Side-chain substitutions in a minibinder against MazF

The target is the mRNA interferase MazF from Actinomycetes.

Target sequence: MTRSGGPPPQVLRGRIVAAVIDEELGEKYYLVVSNNRRNRRLDDFLAVRLTTSRKPDLDTIVTIDDPQSSWTGAVLCDDIVAIFKSEVTREEGALSPSTMSRVDQALRSALSL

Starting binder sequence: MSEAQVRGKLKRILRAVEELFAKYDLPEKIRKRLGLAYDLIQAFLEVGNVESGIRAIEEFLRLVRSAVPEEEYERIKAIVLSEDEEQ

Predicted structure:
Amino acid sequence: MTRSGGPPPQVLRGRIVAAVIDEELGEKYYLVVSNNRRNRRLDDFLAVRLTTSRKPDLDTIVTIDDPQSSWTGAVLCDDIVAIFKSEVTREEGALSPSTMSRVDQALRSALSL
Amino acid sequence: MSEAQVRGKLKRILRAVEELFAKYDLPEKIRKRLGLAYDLIQAFLEVGNVESGIRAIEEFLRLVRSAVPEEEYERIKAIVLSEDEEQ
Repeated sequence: MTRSGGPPPQVLRGRIVAAVIDEELGEKYYLVVSNNRRNRRLDDFLAVRLTTSRKPDLDTIVTIDDPQSSWTGAVLCDDIVAIFKSEVTREEGALSPSTMSRVDQALRSALSL
Repeated sequence: MSEAQVRGKLKRILRAVEELFAKYDLPEKIRKRLGLAYDLIQAFLEVGNVESGIRAIEEFLRLVRSAVPEEEYERIKAIVLSEDEEQ
């Protein structure tokens, strides 16, 4: 096995990454939600899954419908998972500040904070 | 599914995680993911978040399926999804 010669993808809060955490699940997209101090210090980060599937009307789910976003679908803010940096395959950009504000509220709702 | 049913399944998951940690020397990635699932389920139980609990059950079963042999997964799935109310 050869090491990658390029720099590792940056893991920053609000960024979308593609990762493979389970071979049967395959490559999926995740939104980084852990703070950047943690993201810098540890080998893993916390993320929530993005999906293009149906979007039930729940306060823990954020629909991405910004007309200027290249990403569409929903953020499942109660589906929090630990992802190792080595599992990340690509960086796919970031959500807008207004969408991240809604994500912040959905995370608080999921955890009753 | 009722709140009582979800809470029962979540409590069975907590026990299952404790047993898995006691029974197996799990790889680091699996230990971290099961540990996170355990902590989140405890939070959901304390605040009574039924919708998050339902999703946590589904994600737990997916994680265990990837972590243990098929026979162990089927045993844990049967225990967690049991409709019996006896504890």

Every structure and every effect on binding described here is predicted by computation, not measured.

1. The starting design, which serves as the reference, receives p.Lys29Asn in helix 2 and p.Arg55Tyr in helix 3. Predicted binding is much weaker. In the reference, Lys29 lies against target Phe84 and forms a salt bridge with target Glu87, while Arg55 pairs with target Asp78. The variant cannot be placed reliably. Losing positive charges opposite acidic residues is a plausible cause, although the effects of the two substitutions cannot be separated.

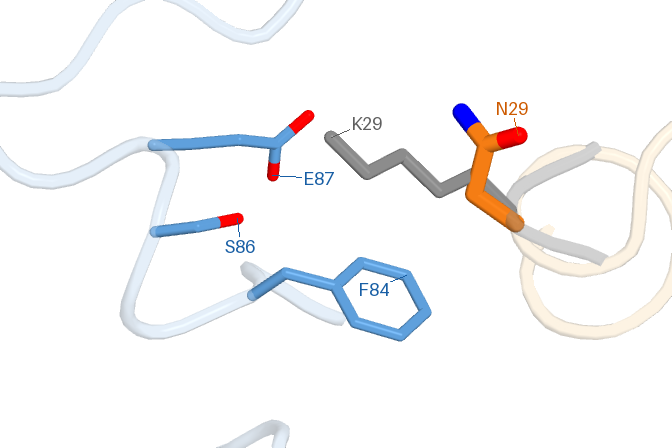
Binder p.Lys29Asn, overlaid on the reference pose, with the old side chain gray, the new one orange and target Phe84, Ser86 and Glu87 blue. Here and below, any dashes link polar atoms that lie close in one sampled model; the discussion ignores those that don't recur across predictions.

2. The substitution p.Ser52Asn, in helix 3, is predicted to impair binding. Ser52 only grazes target Thr60, Asp78 and Ala110, yet with asparagine the arrangement of the complex becomes uncertain. Such light contacts explain little, though serine may occupy a space too confined for a larger amide.

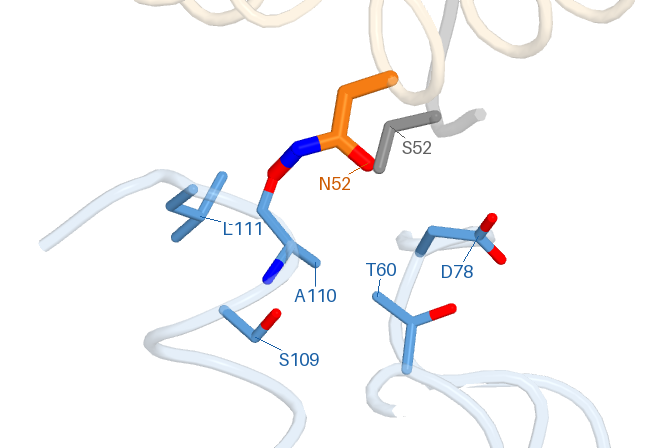
Binder p.Ser52Asn with target Thr60, Asp78, Ser109, Ala110 and Leu111.

3. With p.Leu36Ile in helix 2, the modelled interface deteriorates sharply. Leu36 rests on Ile80, Val81 and Ala82 of a target strand, whereas the isoleucine variant has no dependable binding mode. The two side chains are alike in size and hydrophobicity, so shape probably matters: isoleucine branches closer to the backbone and may not fit the same surface.

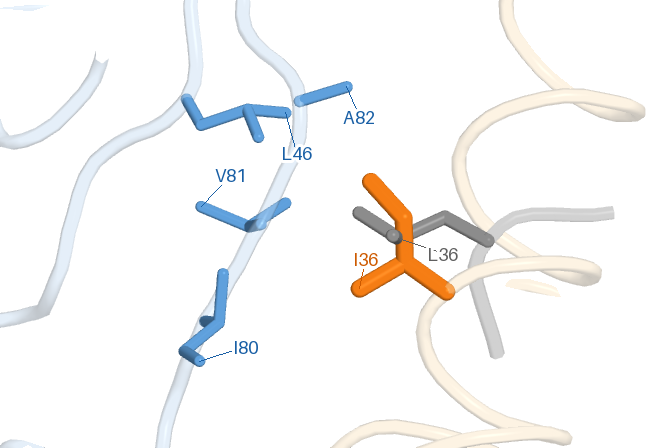
Binder p.Leu36Ile with target Leu46, Ile80, Val81 and Ala82.

4. In the loop between helices 2 and 3, p.Asn49Arg makes predicted binding stronger. Asn49 has no consistent partner. Arg49 forms a salt bridge with target Asp59, hydrogen-bonds to the backbone of target Ser109 and Ala110, and leans on that alanine. Elsewhere, binder Arg62 comes to lie against target Asp22. Arginine seems suited here because its long side chain ends in a charged group that donates hydrogen bonds in several directions. This variant becomes the reference.

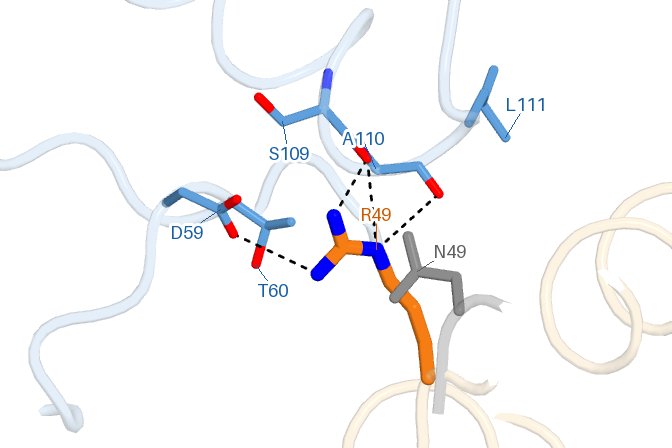
Binder p.Asn49Arg with target Asp59, Thr60, Ser109, Ala110 and Leu111.

5. Introducing p.Lys29Phe in helix 2 brings a large predicted loss. Lysine offers both a hydrocarbon stem to target Phe84 and a charged tip to target Glu87. Phenylalanine could in principle meet the aromatic ring, but it cannot form the salt bridge, and no convincing complex emerges. Hydrophobic character alone appears insufficient at this position.

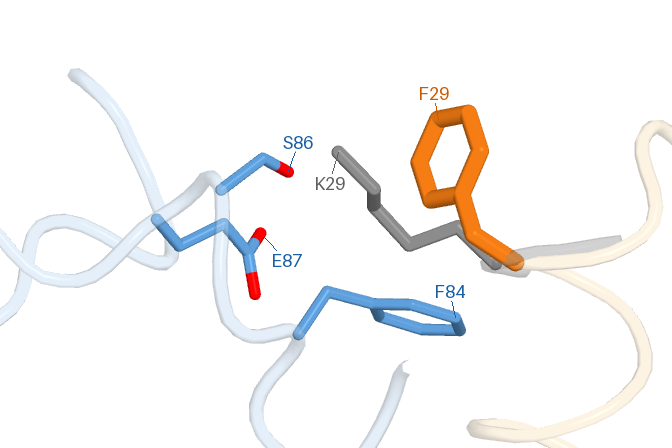
Binder p.Lys29Phe, overlaid on the reference pose, with target Phe84, Ser86 and Glu87.

6. A variant carrying p.Arg62Tyr in helix 3 is less likely to bind, by the model. Arg62 lies against target Asp22, whereas tyrosine settles on Leu25 of the same target loop. That loop also carries Glu24, so a positive side chain probably complements it better than a neutral ring does.

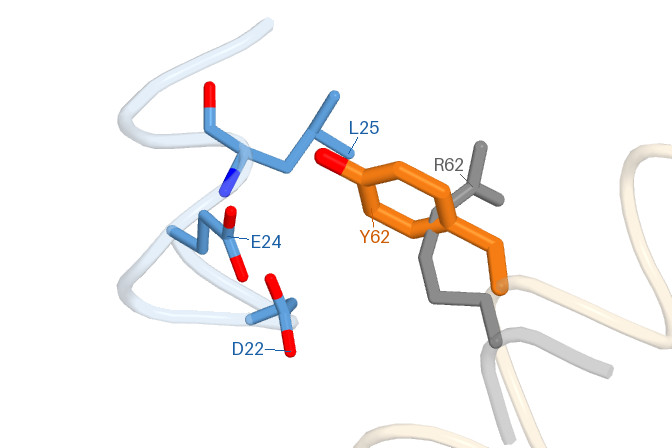
Binder p.Arg62Tyr with target Asp22, Glu24 and Leu25.

7. The helix 2 substitution p.Phe44Ile is predicted to impair binding severely. Phe44 sits against target Asp78, and with isoleucine the binder's position on the target is unresolved. This modest contact hardly accounts for so large an effect. The ring may also support the binder's own structure near the interface.

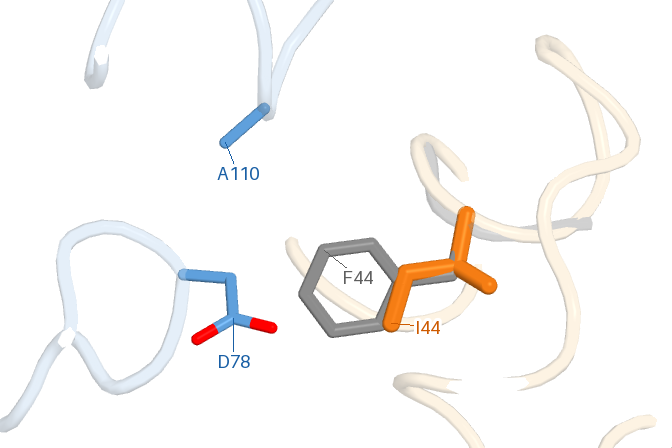
Binder p.Phe44Ile, overlaid on the reference pose, with target Asp78 and Ala110.

8. After p.Arg49Asp in the loop, predicted binding is far weaker. The model no longer yields a trustworthy placement. Aspartate cannot donate the hydrogen bonds that arginine gives to the backbone of target Ser109 and Ala110, and its negative charge would presumably be repelled by target Asp59, the former salt-bridge partner.

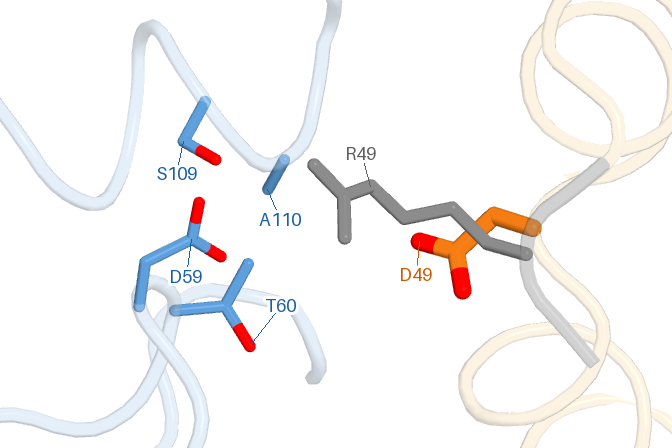
Binder p.Arg49Asp with target Asp59, Thr60, Ser109 and Ala110.

9. This step combines p.Lys29Val in helix 2 with p.Arg49Met in the loop, and the modelled interface deteriorates greatly. The original residues form salt bridges with target Glu87 and Asp59, respectively. Neither nonpolar replacement can do so, and the bound geometry is left in doubt. The result fits a need for charge at both sites without showing which matters more.

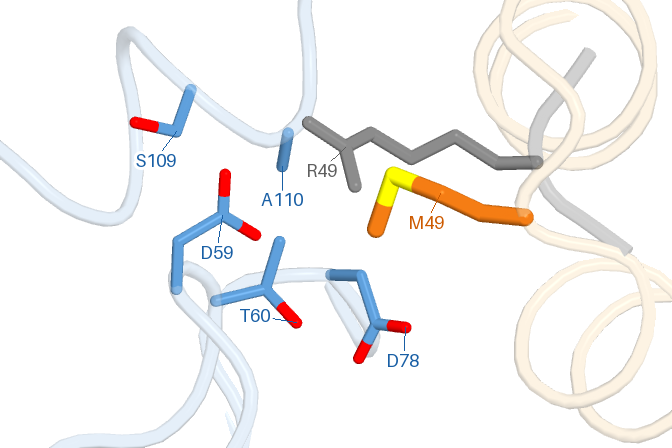
Binder p.Arg49Met, overlaid on the reference pose, with target Asp59, Thr60, Asp78, Ser109 and Ala110.

10. In helix 3, p.Ser66Lys is predicted to improve binding. Serine makes no lasting contact, but lysine reaches target Asp22 and Glu24 and forms salt bridges with them. One turn away, binder Arg62 now pairs with target Asp22 and touches Leu25, while binder Glu59 is no longer close to the like charge of target Asp79. Added positive charge facing the acidic loop is the likely benefit. The reference now carries Arg49 and Lys66.

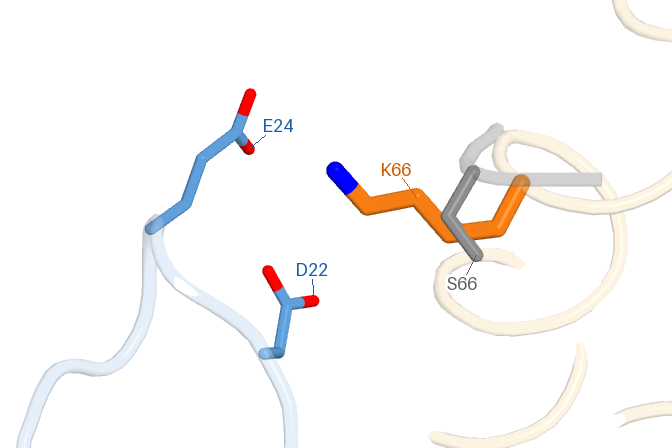
Binder p.Ser66Lys with target Asp22 and Glu24.

11. At the end of helix 2, p.Val47Gly yields a predicted gain. Valine presses against target Ser112, which glycine scarcely reaches. Binder Arg49 also stops leaning on target Ala110, and Lys66 loses its salt bridge to target Glu24, so the contacts do not explain the gain. Glycine may relieve crowding or ease the turn into the loop. It is retained in the reference.

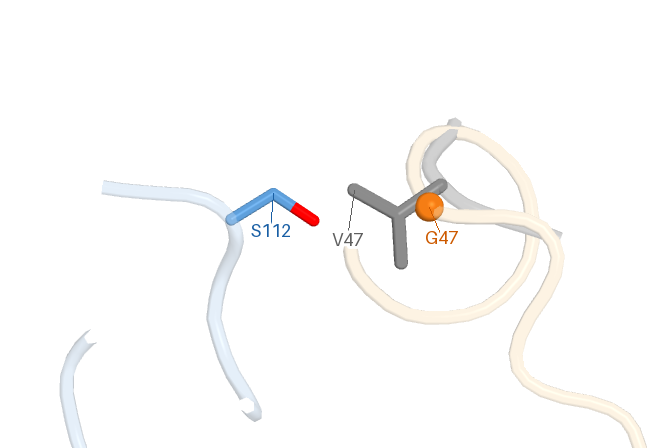
Binder p.Val47Gly with target Ser112.

12. Restoring the starting loop residue through p.Arg49Asn makes the design much less likely to bind, by the model. The salt bridge to target Asp59 and the hydrogen bond to the backbone of target Ser109 give way to glancing contact with target Thr60 and Asp78. In agreement with step 4, a short neutral amide seems unable to stand in for arginine.

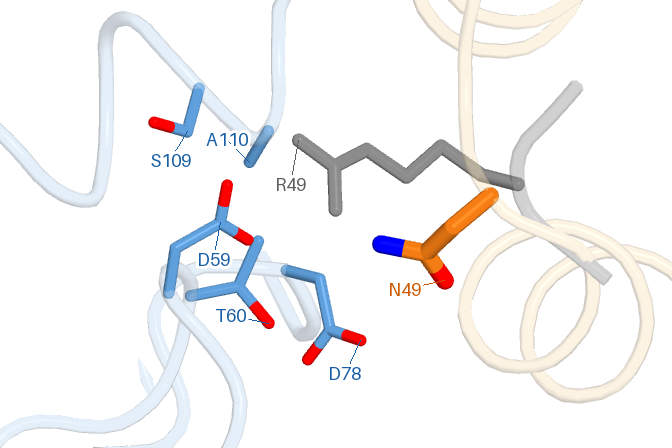
Binder p.Arg49Asn with target Asp59, Thr60, Asp78, Ser109 and Ala110.

13. Together, p.Arg49His in the loop and p.Arg62Ser in helix 3 produce a large predicted loss. His49 touches target Leu58 and hydrogen-bonds to Asp59, but lacks arginine's salt bridge and backbone bond. Ser62 only brushes target Asp22, giving up the ion pair there and the contact with target Leu25. Binder Glu59 also approaches target Asp79 again. Either substitution could be responsible, since each removes a charge pairing.

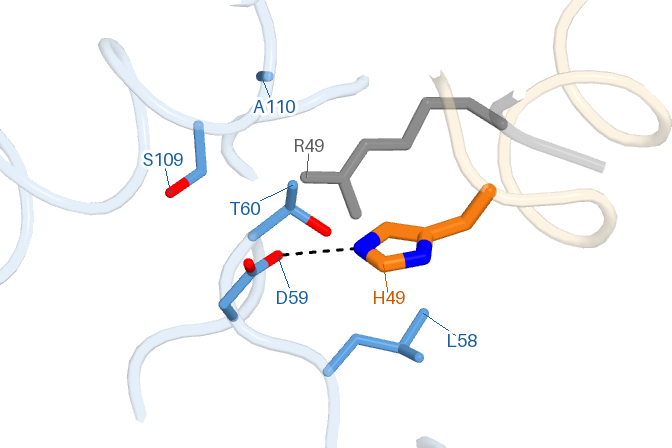
Binder p.Arg49His with target Leu58, Asp59, Thr60, Ser109 and Ala110.

14. When p.Phe44Glu in helix 2 accompanies p.Arg49Lys in the loop, predicted binding is much weaker. Glu44 loses the ring's contact with target Asp78, whose charge may repel it. Lys49 stays positive, yet hardly meets target Asp59 and makes no bond to the target backbone. In addition, binder Ala43 leaves target Leu111, and binder Arg55 comes near the like-charged Lys55 of the target. Charge alone may not suffice at position 49, although the accompanying glutamate clouds that inference.

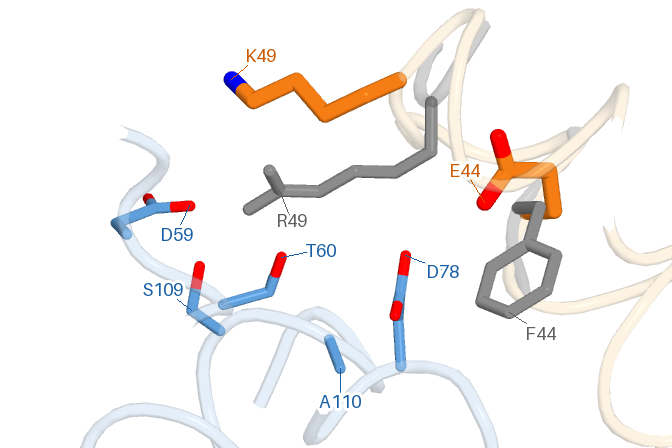
Binder p.Arg49Lys and p.Phe44Glu with target Asp59, Thr60, Asp78, Ser109 and Ala110.

15. With p.Leu40Ser in helix 2, the design is far less likely to bind, by the model. Leu40 covers target Ile80 alongside binder Leu36, one turn away, and the serine variant finds no well-defined position on the target. A small polar side chain probably leaves a gap in this hydrophobic patch.

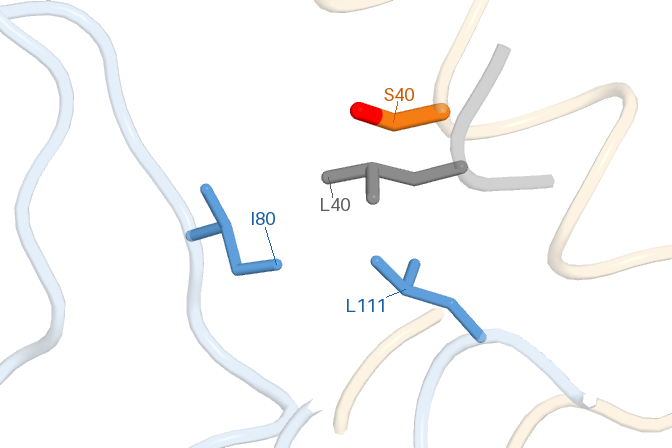
Binder p.Leu40Ser with target Ile80 and Leu111.

16. Also in helix 2, p.Arg33Trp causes the modelled interface to deteriorate severely. Arg33 lies against target Ile21 and Phe84, hydrogen-bonds to the backbone of target Ala82 and forms a salt bridge with target Glu87. No reliable complex is obtained with tryptophan. Its rigid, uncharged ring presumably cannot reproduce this combination of packing and polar bonding.

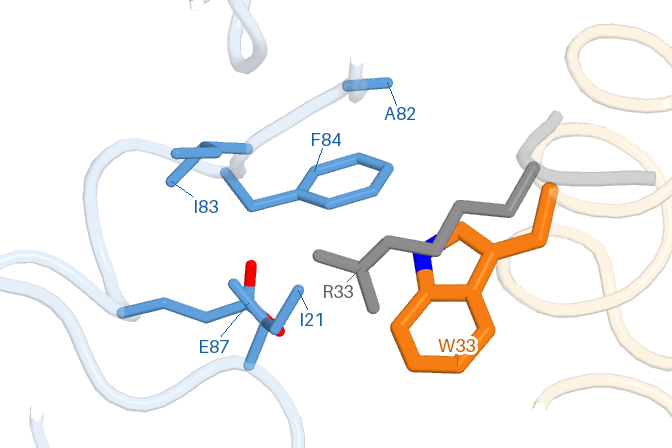
Binder p.Arg33Trp, overlaid on the reference pose, with target Ile21, Ala82, Ile83, Phe84 and Glu87.

17. This step combines p.Ala43Ile in helix 2 with p.Ala56Lys in helix 3, and the modelled interface improves. Ile43 keeps alanine's contact with target Leu111 while offering more hydrophobic surface. Lys56 hydrogen-bonds to the backbone of target Ile80, whereas Ala56 has no regular partner. Binder Arg49 also settles against target Ser109 and Ala110, although binder Glu59 nears target Asp79 and binder Arg62 loses its packing against target Asp22. Either substitution may supply the benefit, and both enter the reference.

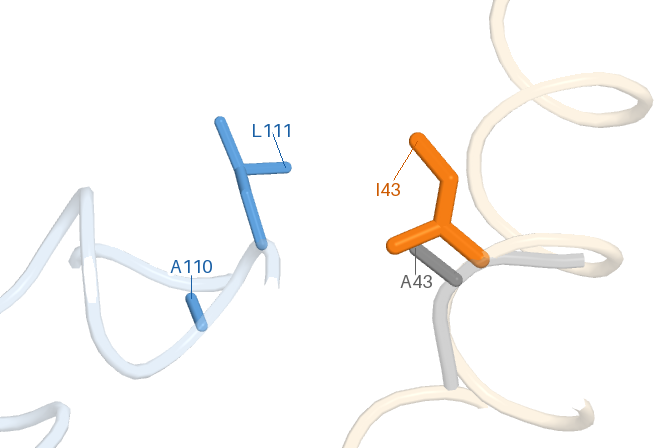
Binder p.Ala43Ile with target Ala110 and Leu111.

18. The helix 3 pair p.Lys56Thr and p.Lys66Phe is predicted to impair binding. Neither new residue engages the target consistently, so the hydrogen bond to the backbone of target Ile80 and the lysine's salt bridge to target Asp22 disappear. Binder Arg62 regains its packing against Asp22, and binder Arg55 is no longer near the target's own Arg49, but these shifts apparently do not compensate. The cost of each substitution remains unknown.

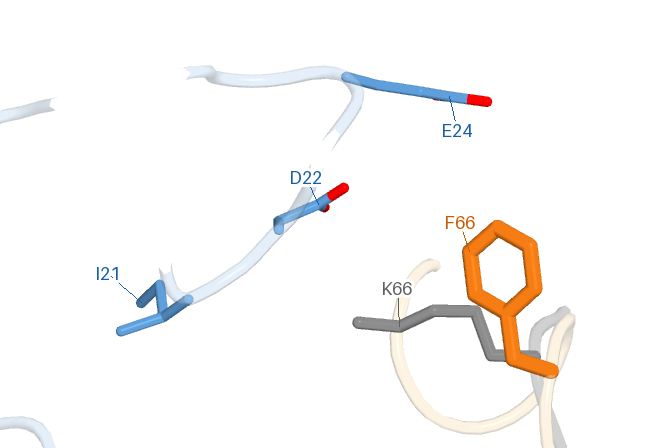
Binder p.Lys66Phe with target Ile21, Asp22 and Glu24.

19. With p.Phe44Trp in helix 2 and p.Arg49Ser in the loop, predicted binding is weaker. Trp44 does not maintain the contact with target Asp78, and Ser49 merely skims target Leu58 and Asp78 in place of arginine's bonds. Farther away, binder Lys29 parts from target Glu87, and binder Leu36 from target Ile80. Binder Lys56 and Lys66 gain hydrogen bonds to the backbone of target Asp78 and Ile21, respectively. This rearrangement might be why the loss is milder than in other steps that replace Arg49.

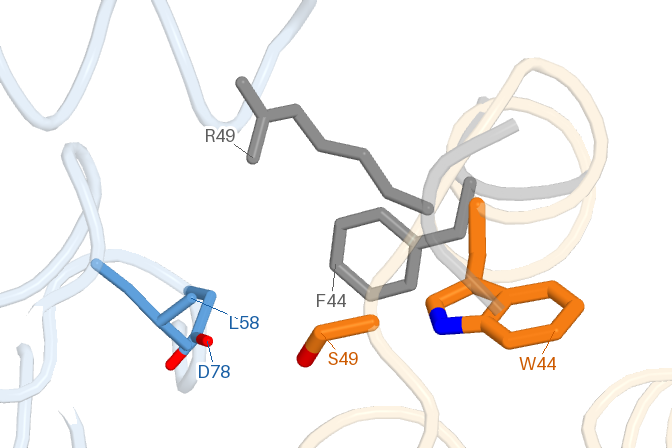
Binder p.Arg49Ser and p.Phe44Trp, with the reference binder overlaid on the new pose, beside target Leu58 and Asp78.

The best design overall is the reference established in step 17. It carries p.Ala43Ile, p.Val47Gly, p.Asn49Arg, p.Ala56Lys and p.Ser66Lys. Its predicted binding is much stronger than that of the starting design, and its interface is modelled with confidence.

Final binder sequence: MSEAQVRGKLKRILRAVEELFAKYDLPEKIRKRLGLAYDLIQIFLEGGRVESGIRKIEEFLRLVRKAVPEEEYERIKAIVLSEDEEQ

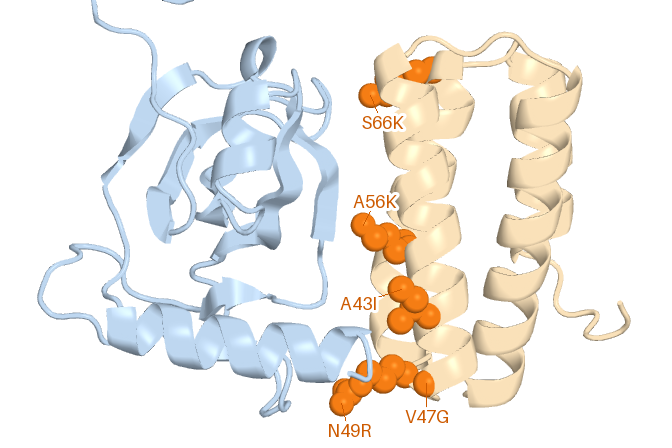
The whole final complex, with the target pale blue, the binder pale orange and side chains that differ from the start as orange spheres.

Against this target, the predictions favor a hydrophobic patch flanked by long, positively charged side chains. On binder helix 2, Leu36 and Leu40 cover the target strand from Ile80 to Ala82, Ile43 meets target Leu111, and Phe44 lies against target Asp78. Binder Lys29 and Arg33 combine packing with salt bridges to target Glu87. In the binder loop, position 49 favors arginine, which joins target Asp59 to the backbone at Ser109. On helix 3, Arg55 pairs with target Asp78 and Asp79, Lys56 bonds to the backbone of target Ile80, and Arg62 and Lys66 engage target Asp22. Support for the choices at positions 43, 55 and 56 comes only from paired substitutions.

The predictions also favor small residues at two binder positions, glycine at 47 and serine at 52. They argue against neutral or acidic replacements for the basic residues facing target carboxylates, against a small polar residue at position 40, and against treating hydrophobic side chains as interchangeable at positions 36 and 44.